# Substitutions in a minibinder against soluble cytochrome b562

The target is soluble cytochrome b562 from Kangiella.

Target sequence: MNLLSKSLLAFIVTLSGTVYASEVRHYKGQDVNTVDEAIAVLKEYNPKLQALLESGELKPQDMGKIHEMTYSMENALKILEGSLKITQRNLEELHLSSERMETEKAKIYGKLYLDDAAFYTDKK

Starting binder sequence: QNMGKWVMGAKYLLEGLKAGIDEAKANGDTKKVAALEKVSWDQAKKYAATDSNDEKEKIVADSMKQMQAVLAQ

Every structure and outcome here is a computed prediction rather than an experimental measurement.

## Candidate 1: E23I and W41F

What are E23I and W41F likely to do to binding?

Result: Likely nothing, so the starting design remains the baseline. Binder F41 covers the same target residues as W41 (E104, K105, I108 and Y109), suggesting that a smaller aromatic ring can serve here. I23 rests against target L8 and L9, whereas E23 only grazes S5, K6 and L9.

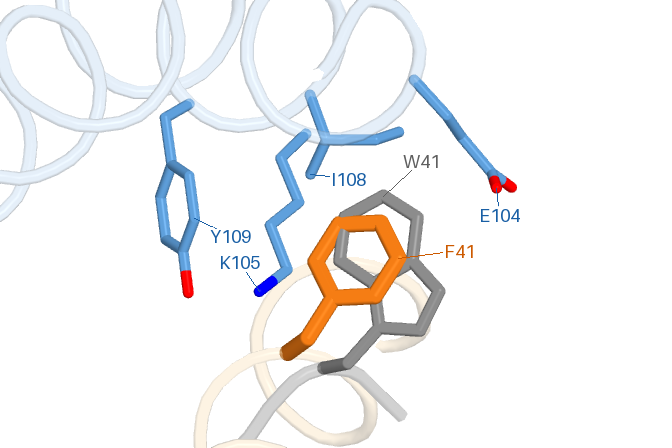
W41F beside target E104, K105, I108 and Y109, with the old side chain gray, the new one orange and target residues blue. Here and below, any dashes link polar atoms that lie close in one sampled model; the discussion ignores those that don't recur across predictions.

## Candidate 2: Q1K and E23K

Do Q1K and E23K compromise recognition of the target?

Result: No, predicted recognition is about the same, and the baseline stays. Binder position 1 makes no lasting contact either way, and K23 gives up only the faint contacts of E23. The binder shifts on the target without apparent benefit.

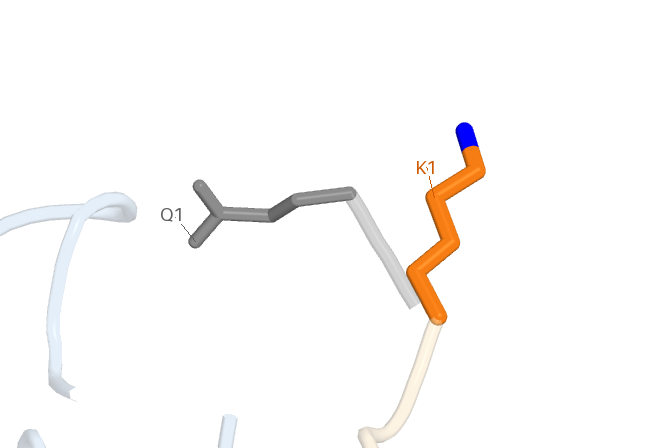
Q1K, with the old binder laid onto the new pose and no target residue near enough to draw.

## Candidate 3: K18Q and A69E

What's the verdict on K18Q and A69E?

Result: Favourable: predicted binding improves, and both substitutions join the baseline. Binder Q18, like K18, only brushes target R89, while position 69 stays out of steady contact. Removing a positive charge near an arginine may ease repulsion, but the contacts don't explain the gain.

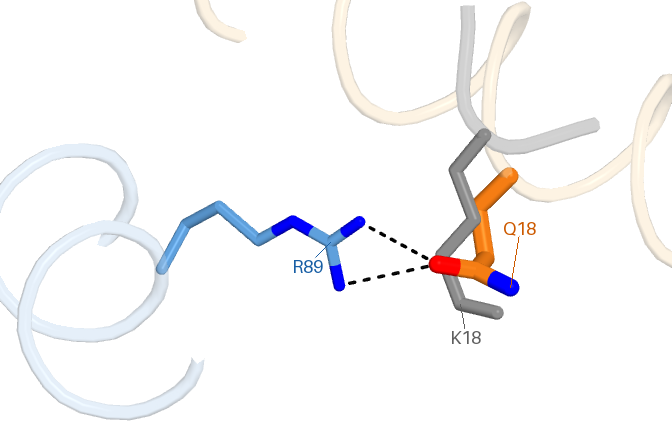
K18Q with target R89.

## Candidate 4: L14I and Q68K

Is binding lower or higher after L14I and Q68K?

Result: Higher, by prediction, and both are carried forward. Binder L14 lies against target R89 alone, whereas I14 also reaches K85 and I86. K68 keeps the contact of Q68 with target V13 and adds L9. Isoleucine's branch near the backbone may fit the target helix better, though either substitution could be responsible.

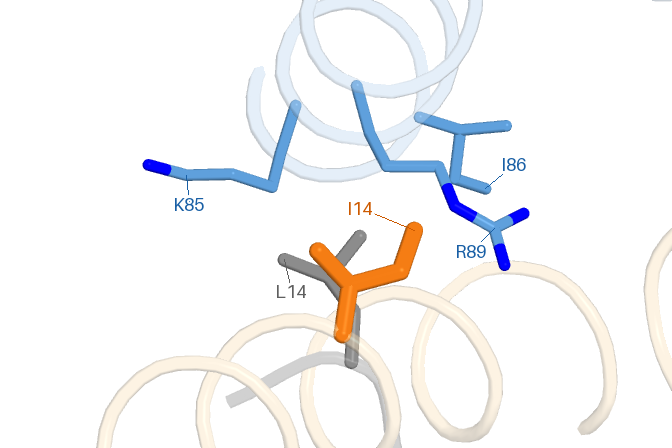
L14I with target K85, I86 and R89.

## Candidate 5: K11Y and Y47M

What are K11Y and Y47M likely to do to binding?

Result: Likely enhance it, so both enter the baseline. Binder K11 meets target E81, G82 and K85; Y11 keeps the last two, plausibly offering K85 a flat ring instead of a like charge. Position 47 still just skims target L112. Elsewhere, binder N2 gains a hydrogen bond to target D36, and V7 reaches target S83. Neither substitution is tested alone.

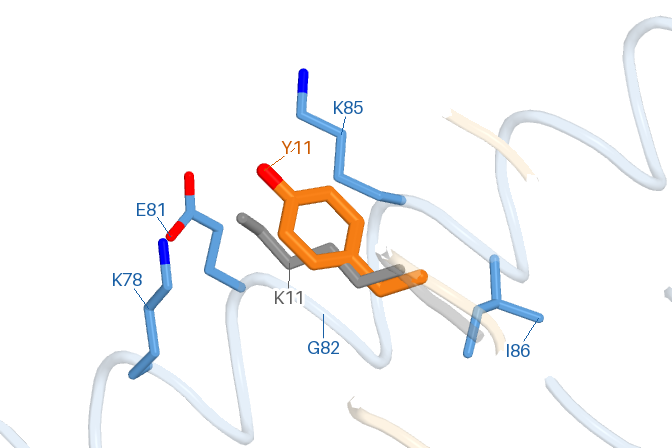
K11Y with target K78, E81, G82, K85 and I86.

## Candidate 6: E23L and Q66K

Do E23L and Q66K compromise recognition of the target?

Result: Yes, modelled recognition suffers, and the baseline stands. Binder E23 sits against target L4 and S5 and hydrogen-bonds to the S5 backbone, while L23 holds no contact here. That loss may matter, although Q66K, despite lacking steady contacts before or after, cannot be ruled out.

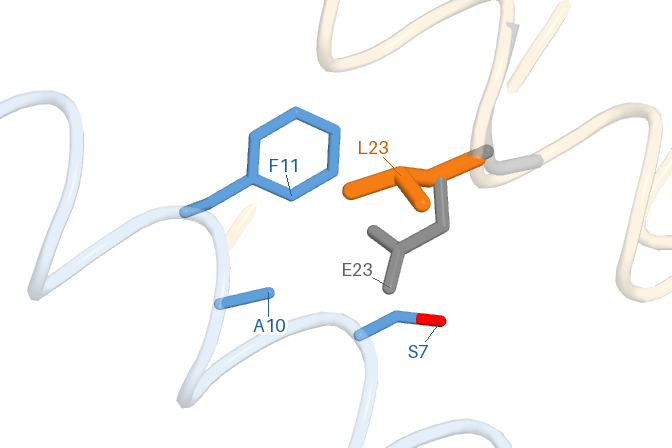
E23L with target S7, A10 and F11, the old binder laid onto the new pose.

## Candidate 7: A19L and K45V

What's the verdict on A19L and K45V?

Result: Unfavourable, with weaker predicted binding; neither is kept. Binder position 19 trades a graze of target L8 for packing against F11, and M3 gains target V35. V45 loses the light contact of K45 with target E104, so a lost charge attraction may outweigh the added packing.

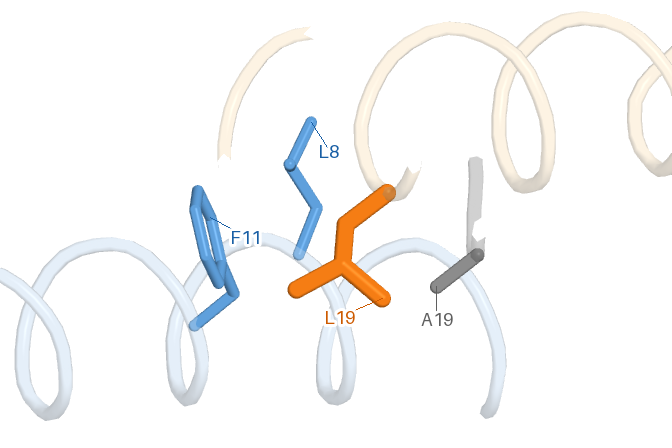
A19L with target L8 and F11.

## Candidate 8: N2S and E23L

Is binding lower or higher after N2S and E23L?

Result: Neither; predicted binding is essentially the same, and the baseline holds. Binder S2 preserves the hydrogen bond to target D36 and adds one to its backbone, so a small polar residue seems sufficient. L23 loses the bond to target S5 but lies against L4, S5 and L8, perhaps compensating.

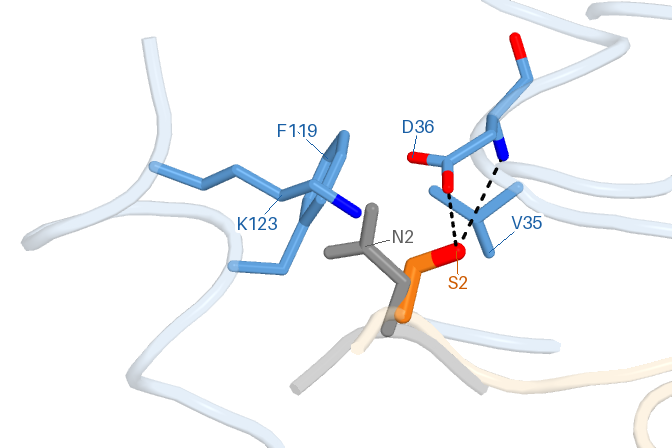
N2S with target V35, D36, F119 and K123.

## Candidate 9: M8V and M67A

What are M8V and M67A likely to do to binding?

Result: Likely nothing, and neither is adopted. Binder V8 meets target K78 and I79 as M8 does, and position 67 remains marginal. Binder N2 exchanges its hydrogen bond to target D36 for bonds to T34 and the D36 backbone, possibly offsetting packing lost by binder M3 and Y11.

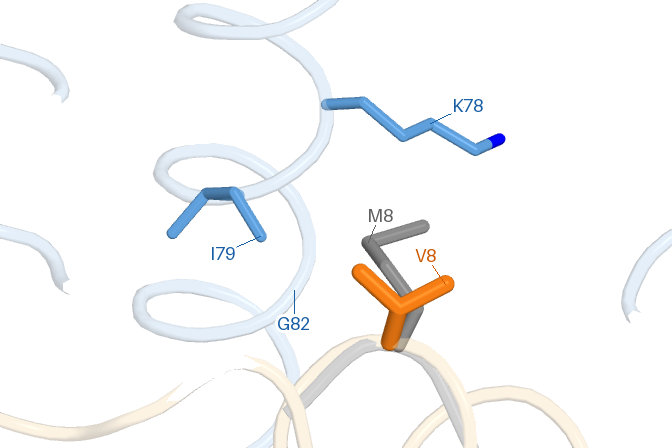
M8V with target K78, I79 and G82.

## Candidate 10: G4S and W41A

Do G4S and W41A compromise recognition of the target?

Result: Yes, severely in the prediction, so the baseline stays. The binder can no longer be placed reliably. Alanine lacks the ring that W41 spreads over target E104, K105, I108 and Y109, a plausible cause given that phenylalanine is tolerated. Replacing the flexible binder G4, near target N33 and T34, may also contribute.

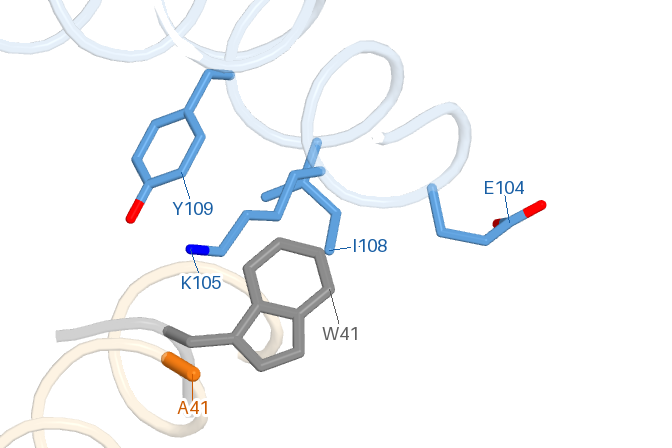
W41A with target E104, K105, I108 and Y109.

## Candidate 11: M3H and S40E

What's the verdict on M3H and S40E?

Result: Unfavourable: binding is expected to weaken, and both are dropped. Binder M3 nestles against target S83, I86 and D116, whereas H3 merely brushes N33. E40 replaces a hydrogen bond to target R89 with a salt bridge, but approaches the like-charged E93. Binder N2 also loses its bond to target D36. These costs probably exceed the bridge's value.

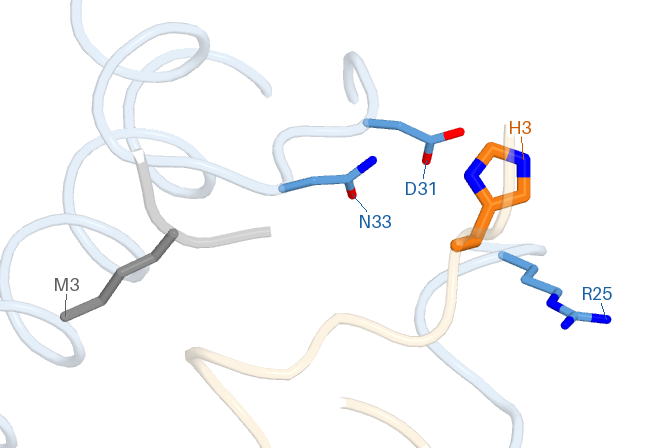
M3H with target R25, D31 and N33, the old binder laid onto the new pose.

## Candidate 12: Y12F and A44T

Is binding lower or higher after Y12F and A44T?

Result: Much lower, as computed; the baseline is retained. Binder Y12 skims target L15 and K78, while F12 settles against F11 and L15. T44, like A44, contacts target Y109, and binder N2 loses its bond to target D36. Threonine may crowd a spot suited to alanine, but the contacts hardly explain so large a drop.

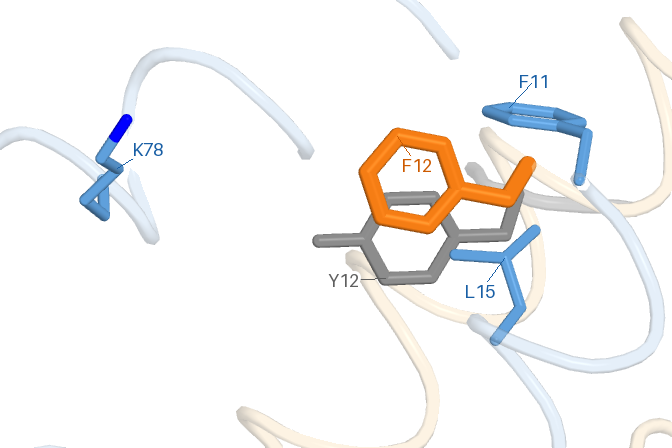
Y12F with target F11, L15 and K78.

## Candidate 13: M8Y and A19V

What are M8Y and A19V likely to do to binding?

Result: Likely diminish it greatly, so neither is kept. Binder Y8 still meets target K78 and I79, and V19 loses a faint contact with target L8. The pose shifts, separating binder V7, Y11 and E23 from target S83, G82 and L4, respectively. Since valine is tolerated at position 8, the rigid ring may be too bulky.

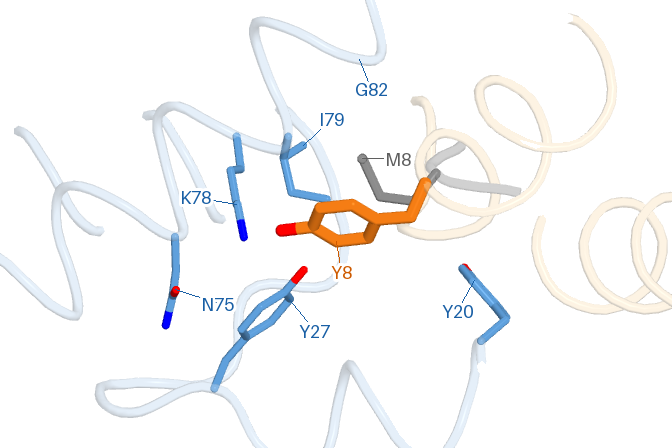
M8Y with target Y20, Y27, N75, K78, I79 and G82.

## Candidate 14: E23R and K45I

Do E23R and K45I compromise recognition of the target?

Result: Yes, predicted recognition declines, leaving the baseline in place. Binder R23 forfeits the packing and hydrogen bond of E23 at target L4 and S5. I45, like V45 earlier, loses touch with target E104. Either loss could account for the decline.

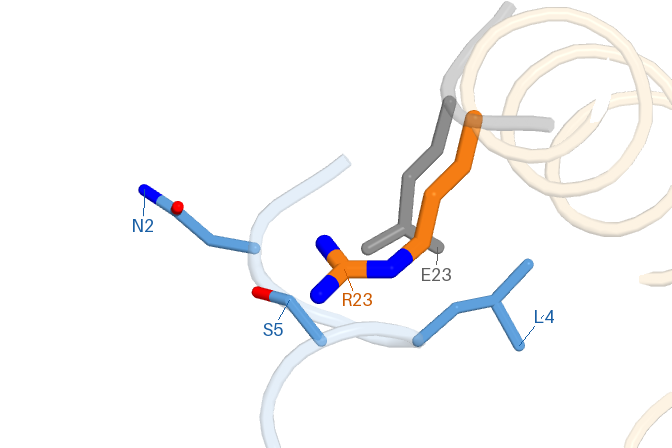
E23R with target N2, L4 and S5.

## Candidate 15: E23L and N53Q

What's the verdict on E23L and N53Q?

Result: Favourable: modelled binding improves, and this becomes the baseline. Binder L23 leaves target L4 and S5 for M1, V7 gains target I79, and position 53 has no stable contact either way. Hydrophobic packing may help, but E23L also appears in a worse and a neutral candidate, so it cannot simply take the credit.

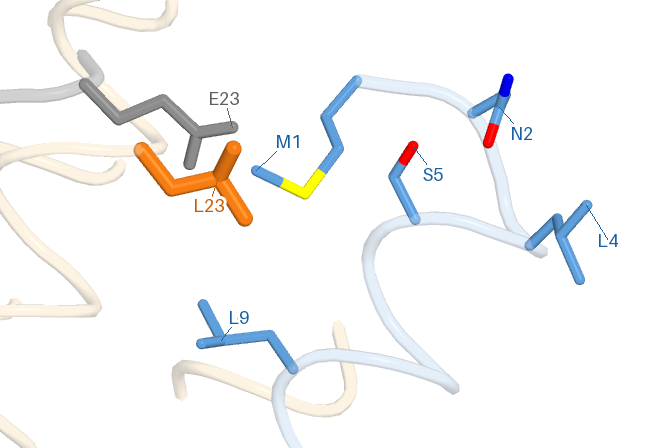
E23L with target M1, N2, L4, S5 and L9.

## Candidate 16: M3R and I14L

Is binding lower or higher after M3R and I14L?

Result: Far lower, by prediction, and both are rejected. Binder R3 touches target F119, abandoning the contacts of M3 with S83, I86 and D116 and its backbone hydrogen bond with V35. L14 loses target I86, and binder N2 lets go of V35 and D36. A new salt bridge from binder E15 to target R89 apparently cannot compensate, and binder D51 nears the like-charged target D115.

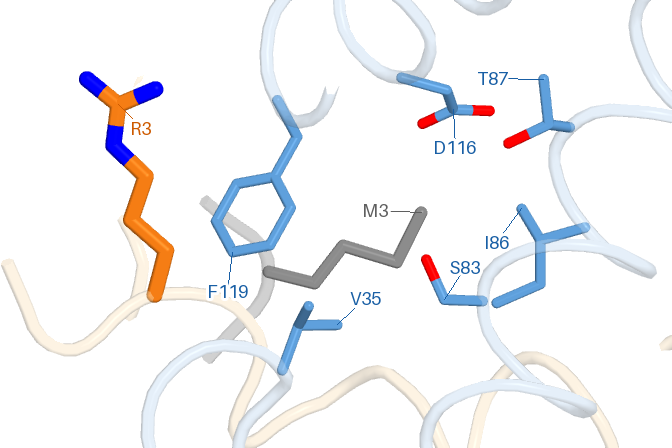
M3R with target V35, S83, I86, T87, D116 and F119.

## The final design

Candidate 15 is the best overall, with far better predicted binding than the start and a confidently modelled interface. It carries K11Y, L14I, K18Q, E23L, Y47M, N53Q, Q68K and A69E.

Final sequence: QNMGKWVMGAYYLIEGLQAGIDLAKANGDTKKVAALEKVSWDQAKKMAATDSQDEKEKIVADSMKQMKEVLAQ

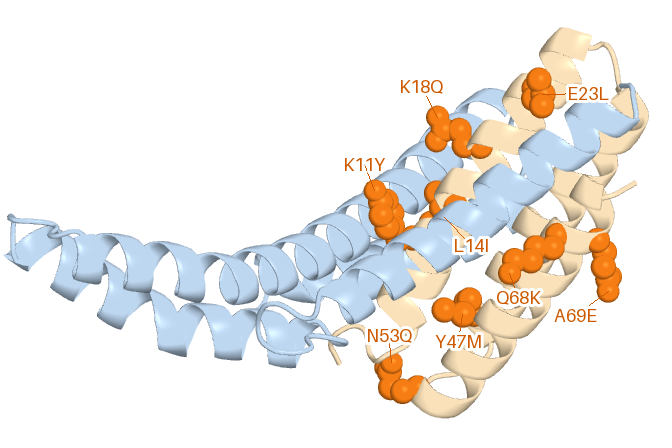
The final complex, with the target pale blue, the binder pale orange and side chains that differ from the start as orange spheres.

## What this target wants

The predictions favour largely hydrophobic packing along the target helix from K78 to R89. Binder M3, V7, A10 and I14 gather around target I86, with isoleucine apparently preferable to leucine at 14. Binder Y11 covers target G82 and K85, and position 8 accepts methionine or valine.

Against target E104 to L112, they favour an aromatic ring at binder position 41, accompanied by the small A44 and A48. Small polar residues supply hydrogen bonds: binder N2 or S2 to target D36, and binder S40 to target R89. Binder position 23 shows no consistent preference.

Because substitutions come in pairs, individual blame is uncertain. Still, the predictions argue against giving the binder histidine or arginine at 3, a bulky ring at 8, larger residues at 19 or 44, alanine at 41, or a branched hydrophobic residue in place of K45.